Student: A glutamate sits in a loop of this target, beside a patch of strands. The protein is a bacterial fluoroacetyl-CoA-specific thioesterase-like domain-containing protein, and the binder is a nanobody.

Target: MEFDIKTGVQGHETRMVEKKDTAKHFGSGLAEVYATPSMVALMEYTAFKSVEAYLPEGFSTVGIQINVQHKKASLPGSIISCISEVRKVDGKKIHFQITANDEQGEIGTAEHVRYIINSDDFMNKLSHKK

Starting nanobody: EVQLVESGGGVVQPGGSLRLSCAASGFISDYRVMYWYRQAAGIERELIASIMNNGRTYYVDSVKGRFTISRDNSENTMYLQMNSLRAEDTGLYYCARMEVYIGRPPGPYTYWGQGTLVTVSS

Co-folded model of the target and the binder:
Amino acid sequence: MEFDIKTGVQGHETRMVEKKDTAKHFGSGLAEVYATPSMVALMEYTAFKSVEAYLPEGFSTVGIQINVQHKKASLPGSIISCISEVRKVDGKKIHFQITANDEQGEIGTAEHVRYIINSDDFMNKLSHKK
Amino acid sequence: EVQLVESGGGVVQPGGSLRLSCAASGFISDYRVMYWYRQAAGIERELIASIMNNGRTYYVDSVKGRFTISRDNSENTMYLQMNSLRAEDTGLYYCARMEVYIGRPPGPYTYWGQGTLVTVSS
Repeated sequence: MEFDIKTGVQGHETRMVEKKDTAKHFGSGLAEVYATPSMVALMEYTAFKSVEAYLPEGFSTVGIQINVQHKKASLPGSIISCISEVRKVDGKKIHFQITANDEQGEIGTAEHVRYIINSDDFMNKLSHKK
Repeated sequence: EVQLVESGGGVVQPGGSLRLSCAASGFISDYRVMYWYRQAAGIERELIASIMNNGRTYYVDSVKGRFTISRDNSENTMYLQMNSLRAEDTGLYYCARMEVYIGRPPGPYTYWGQGTLVTVSS
């Protein structure tokens, strides 16, 4: 089965930083600033969403690697802009470059790899592993 | 480039009202994420209000209930209605706009106005 995903495909998602998204409320630190896990979740969602429309029904992607730098803190009320771009397609592996910004500039970057799956086949194989 | 020009600042007595405007010009996308910041003397700029592309708003606690952010997309203009002004609201008020241009690295780009002065004094 051929998949029509090309280099240069982009995703764009935005998220207002709420108190529930902060390190203090997430439990990953004491500061009331945008938590790294919250940024990573947005990054992965952005990449995932950007390629969903190119896949046939019953197919999706799963993340298999993410290499993240969280460079700057963001306060509640900041708005995070997350942009993903497909940089390479290698068989069923889709390689993304992802950036996240707030109004004061870049707050983080990631290199991310997602793997194309047939959802039923993937779950079935997982259920039969010892 | 986007240029932002604030207006509407001035001198007002405590309890008074002002309406600030932020007009945007230049190469403007349909991405409508905008902010008001203020800066008192000797202090770093603080975020006081923001508005998301979908119209969702944020206000810092010190202005919540007194200030209202809004926009007129047909005029590329953002507003800050400031009611029940207090002496501690004195400062230089900046608007900011985050633009996203798909396909343009490294984006997004944030543009700032030069500020409009608000003085609240008896």

How do they meet?

Tutor: That glutamate, target E103, contacts binder Y35, Y37 and T110, numbering sequentially rather than by an antibody scheme. Along the strands, target I79 meets binder V33, Y35, M52 and M98, while target H12 meets binder Y31, V100 and I102. All structures and binding outcomes here are computed predictions, not measurements.

Student: What does Y35R/P108L do?

Tutor: Predicted binding is reduced. Binder R35 trades tyrosine's packing against target I79 for a salt bridge to E103 and a hydrogen bond to the G77 backbone. Binder L108 keeps target S81 and exchanges N101 for I79 and D102. The pose shifts, however, and binder Y37 loses its hydrogen bonds to target E103 and Q104, which may outweigh the gains.

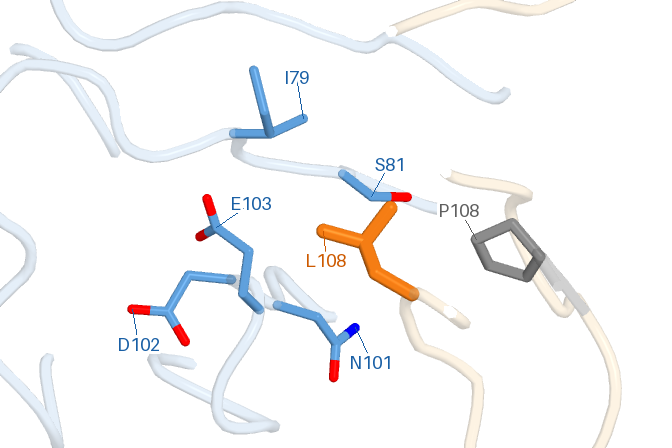
Binder P108L near target I79, S81, N101 and D102, with the old side chain gray, the new one orange and target residues blue. The close-ups each come from a single predicted structure, whose polar contacts are dashed; the discussion ignores those that don't recur across predictions.

Student: And M52L/T110Y?

Tutor: It comes out far behind the start in the prediction. Binder M52 lies against target T14, M16 and I79, and binder T110 hydrogen-bonds to the target's E103 backbone. A branched leucine or bulky tyrosine might fit poorly, but the variant has no reliable pose to show it.

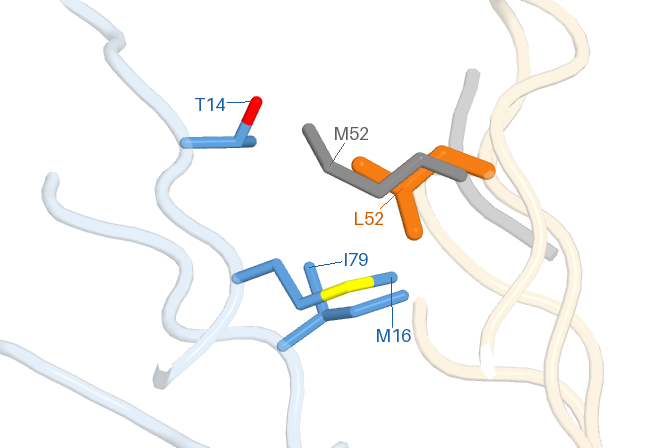
Binder M52L beside target T14, M16 and I79.

Student: What about V33I/V100Y?

Tutor: It is much less likely to bind, by the model. These binder valines touch target I79 and H12, respectively. Both substitutions add bulk, so crowding is plausible, though the new placement is uncertain.

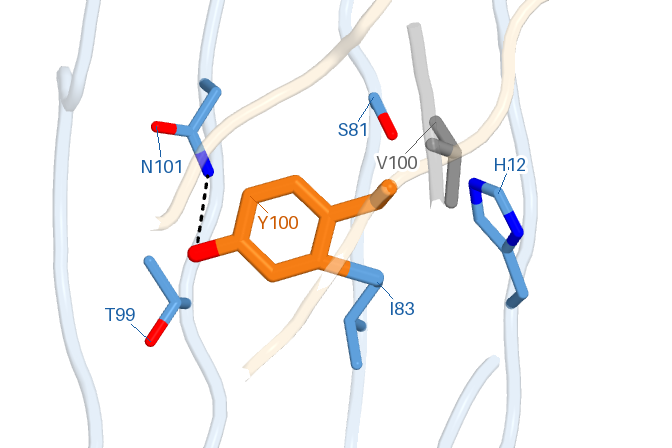
Binder V100Y near target H12, S81 and I83.

Student: How does Y31G/R56Y fare?

Tutor: Predicted binding falls sharply, with no dependable structure. Glycine removes the ring resting on target H12, and tyrosine cannot reproduce binder R56's salt bridge to target E18. Either loss could matter.

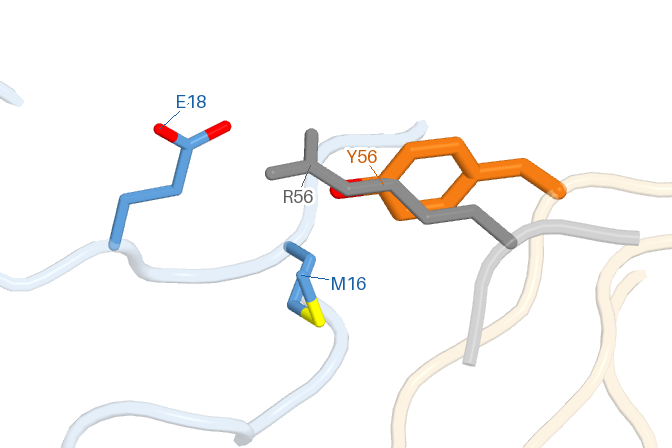
Binder R56Y with target M16 and E18.

Student: What happens with R56K/I102L?

Tutor: Predicted binding is improved, making this the best design so far. Binder K56, still positive, keeps the salt bridge to target E18 and the packing against M16. In CDR3, L102 stays on target H12 but exchanges Q10 for I83, while binder P106 gains contact with target Q10 and I83. That repacking may help, although neither substitution is tested alone.

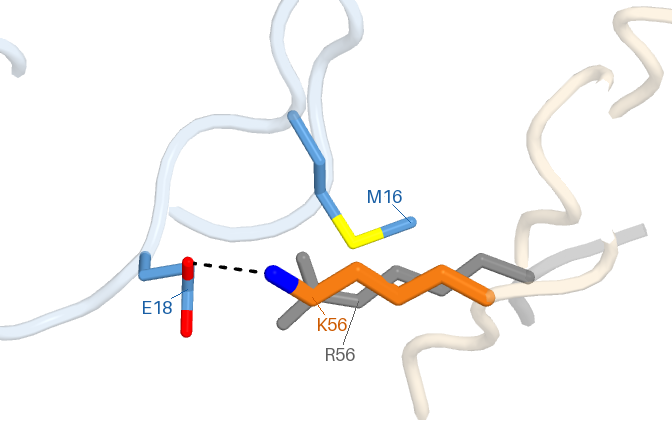
Binder R56K with target M16 and E18.

Student: Building on that, what about V33K/V100G?

Tutor: The prediction puts it far behind the best design so far. Lysine brings charge where valine meets the target's nonpolar I79, and glycine removes the side chain touching target H12. Both could weaken packing, but no trustworthy pose emerges.

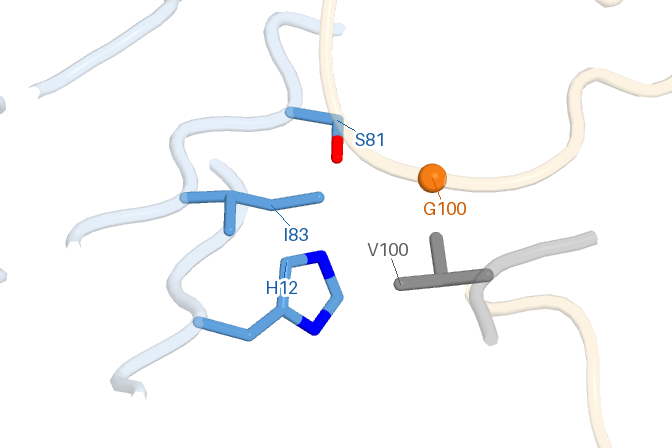
Binder V100G near target H12, S81 and I83.

Student: And V100T/T110F?

Tutor: Predicted binding is greatly reduced, and the geometry is unresolved. Threonine resembles valine in shape but adds polarity beside target H12. Phenylalanine lacks the hydroxyl that probably links binder T110 to the target's E103 backbone.

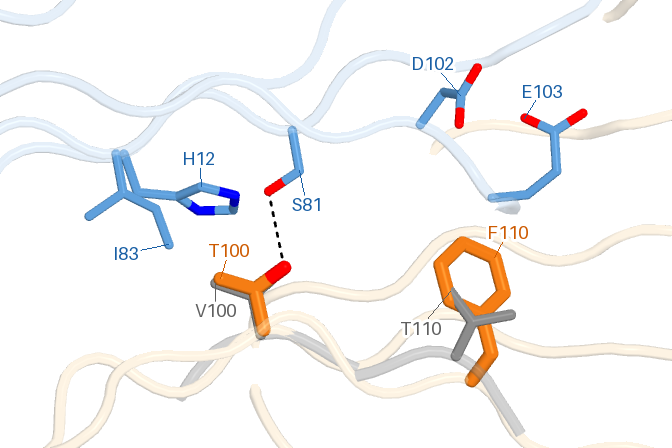
Binder V100T/T110F with target H12, I83, D102 and E103.

Student: What does Y31R/T110L give?

Tutor: A variant far less likely to bind, by the model. Binder R31 still touches target H12. Binder L110 rests against target E103 and Q104 but loses threonine's hydrogen bond. Hydrogen bonds from binder Y37 to target Q104 and from the binder's G103 backbone to target Q10 also disappear, as does binder P106's contact with target I83. The new packing apparently cannot compensate.

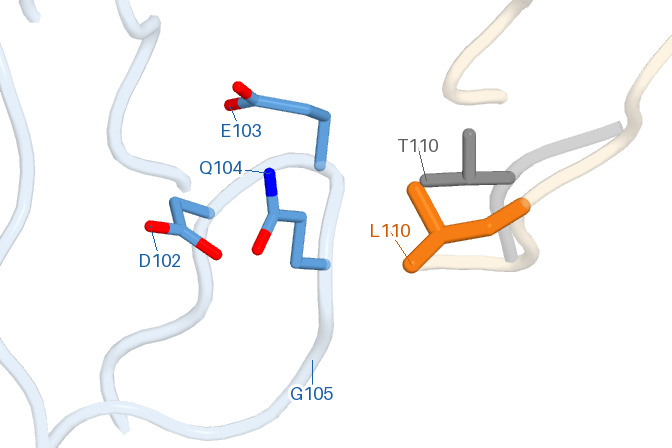
Binder T110L beside target D102, E103 and Q104.

Student: How about Y58I/P106L?

Tutor: It trails by a wide margin in the prediction and cannot be placed reliably. Binder Y58 spans target M16, P76 and G77, a surface isoleucine may cover poorly. Replacing binder P106 could also loosen the loop lying against target Q10 and I83.

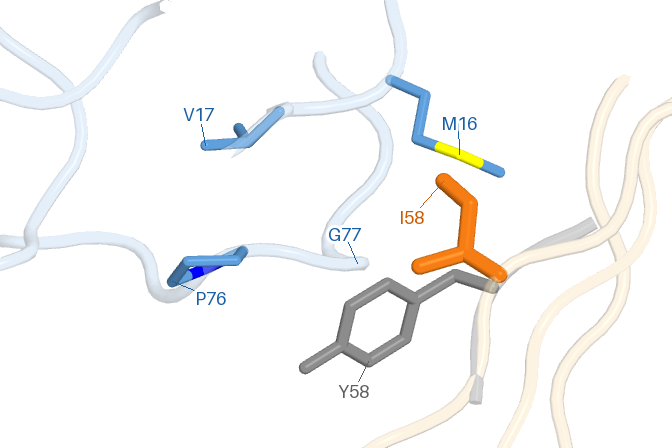
Binder Y58I near target M16, P76 and G77.

Student: What comes of Y31T/Y35R?

Tutor: Predicted binding drops steeply. The binder gives up aromatic rings against target H12 and against I79 and E103. Arginine might seem a natural partner for that glutamate, but here no credible pose supports the pairing.

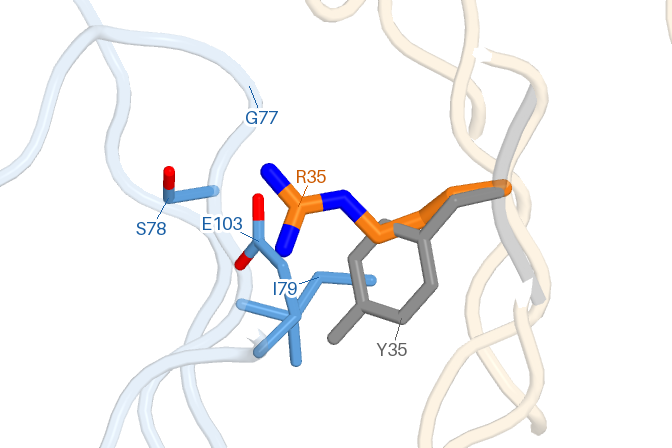
Binder Y35R near target G77, I79 and E103.

Student: And Y35Q/M52F?

Tutor: The model makes binding much less likely and leaves the new contacts unclear. Binder Y35 and M52 both touch target I79. Glutamine offers less nonpolar surface than tyrosine, and rigid phenylalanine may not follow target T14, R15 and M16 as flexible methionine does.

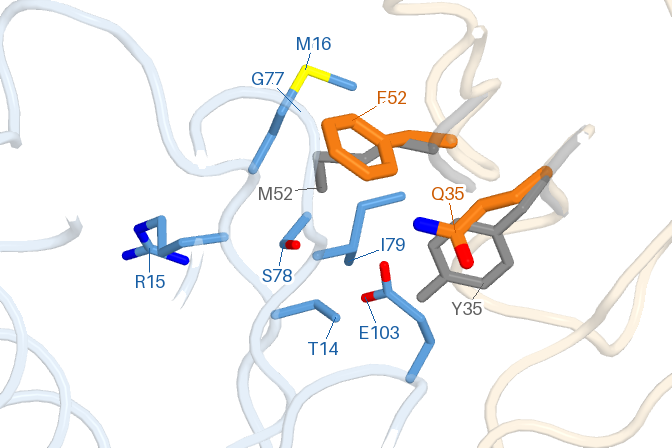
Binder Y35Q/M52F with target T14, M16, I79 and E103.

Student: Where does S50H/P108T land?

Tutor: Far behind in the prediction, without a settled pose. The binder's small S50 hydrogen-bonds to the target's G77 backbone, where histidine may not fit. Threonine also replaces the proline touching target S81 and N101, so the cause is ambiguous.

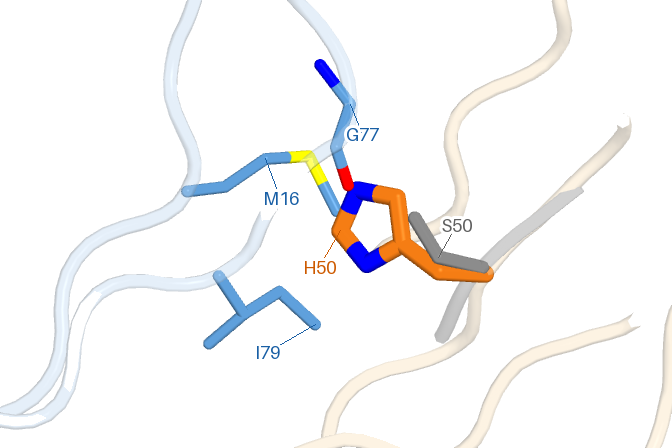
Binder S50H near target M16, G77 and I79.

Student: What about K56Y/T110I?

Tutor: Predicted binding is strongly reduced. The substitutions remove the charge that pairs with target E18 and the hydroxyl beside the target's E103 backbone. Lost polar interactions are a reasonable inference, though the variant's arrangement is uncertain.

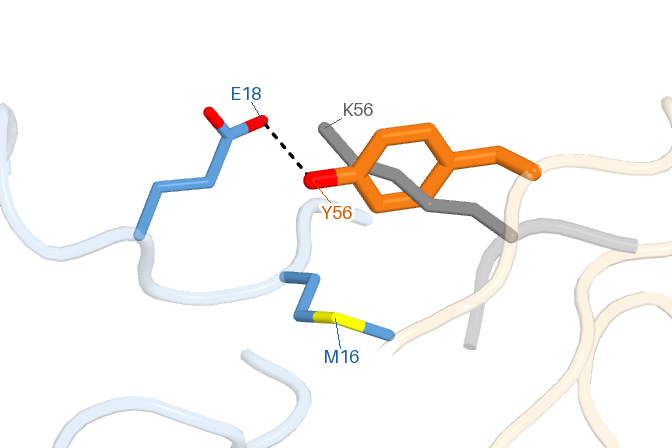
Binder K56Y with target M16 and E18.

Student: How does Y35R/M98K do?

Tutor: It is far less likely to bind, by the model, which finds no convincing placement. Binder Y35 touches target I79 and E103, and binder M98 at this stage touches target S81, D102 and E103. Despite the nearby acids, partly burying neighboring positive charges may cost more than it returns.

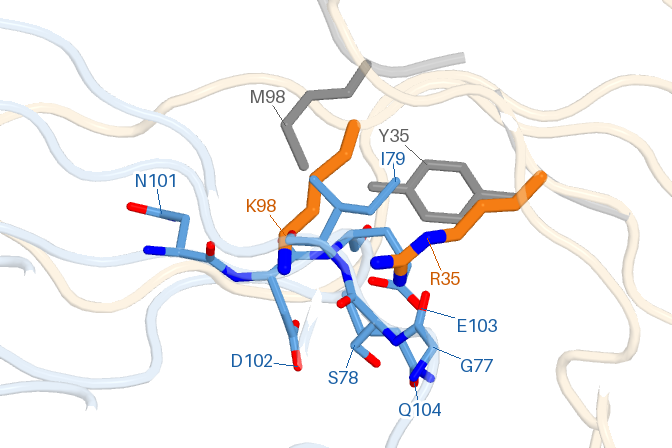
Binder Y35R/M98K with target I79, D102 and E103.

Student: And R32Y/N53D?

Tutor: It comes out ahead in the prediction and becomes the best design so far. Binder position 32 has no consistent target contact before or after, and position 53 only grazes target T14 either way. The contacts do not explain the gain.

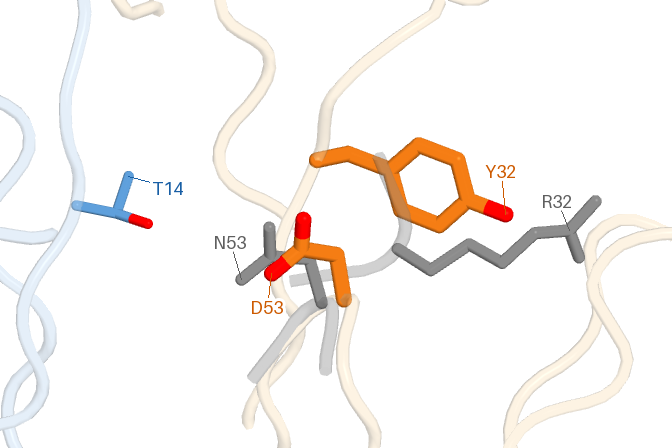
Binder R32Y/N53D with target T14.

Student: With those carried forward, what does Y35A/S50R do?

Tutor: Predicted binding is much reduced. Alanine strips away the ring against target I79 and E103, while arginine puts a long side chain where serine meets the target's G77 backbone. A gap or crowding could result, but the structure is too uncertain to tell.

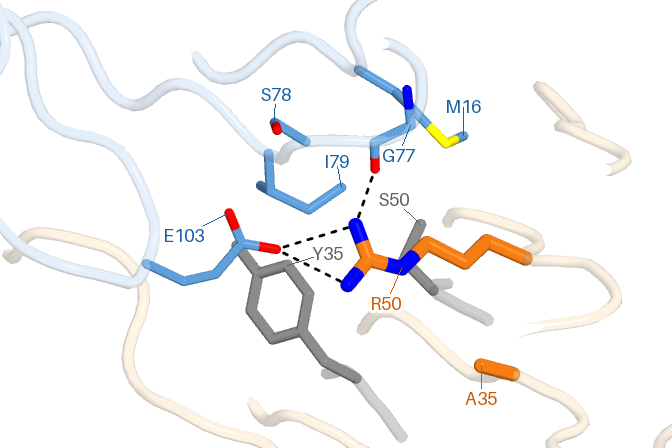
Binder Y35A/S50R with target G77, I79 and E103.

Student: What about Y31I/P108A?

Tutor: It is more likely to bind, by the model, and both substitutions are kept. Binder I31 only brushes target H12, where tyrosine makes fuller contact, and binder A108 retains target N101 but leaves S81. Binder M98 gains target D102 and loses I79. These mostly lighter contacts offer no clear reason for the improvement.

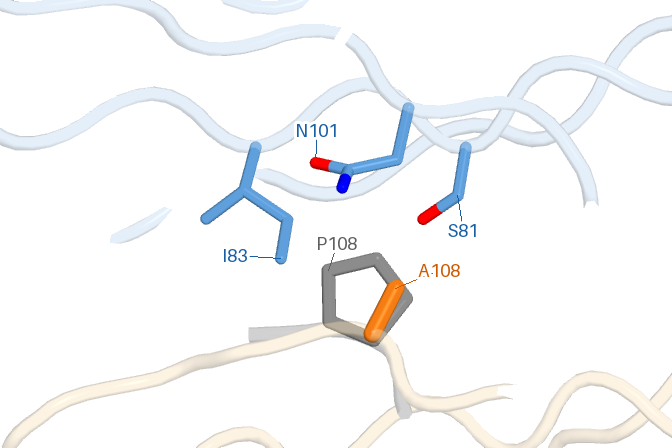
Binder P108A near target S81, I83 and N101.

Student: Which design is best overall?

Tutor: The one carrying Y31I/R32Y/N53D/R56K/I102L/P108A. It comes out far ahead of the start in the prediction, and its interface is modelled with confidence.

Its sequence: EVQLVESGGGVVQPGGSLRLSCAASGFISDIYVMYWYRQAAGIERELIASIMDNGKTYYVDSVKGRFTISRDNSENTMYLQMNSLRAEDTGLYYCARMEVYLGRPPGAYTYWGQGTLVTVSS

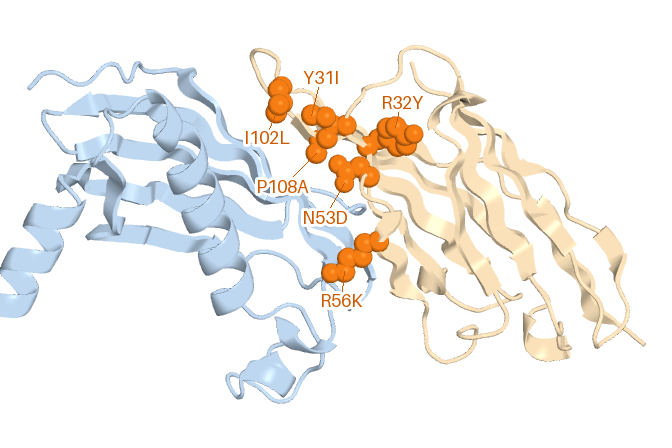
The whole final complex, with the target pale blue, the binder pale orange and side chains that differ from the start as orange spheres.

Student: So what does this target want from a binder?

Tutor: The predictions favor uncharged packing around target I79 and M16, supplied by binder V33, flexible M52 and aromatic Y35 and Y58. Along the target's Q10, H12 and I83 patch, they favor nonpolar V100, L102 and P106 in the binder.

Around these sit polar contacts. Binder Y37 hydrogen-bonds to target E103 and Q104, and the binder's small hydroxyl-bearing S50 and T110 reach the target backbone at G77 and E103. A positive side chain at binder position 56 pairs with target E18. The final model also pairs binder D61 with target K19 and binder R104 with the target's G8 backbone, though those binder positions, like Y37, are never varied. Binder positions 31 and 108 can accept the smaller isoleucine and alanine.

The predictions argue against replacing binder Y35, even with a positive charge near target E103. They also disfavor bulk at binder positions 50 and 110, a neutral tyrosine at 56, and a larger, smaller or more polar residue at 100. Because every variant pairs substitutions, these preferences for individual positions remain inferences.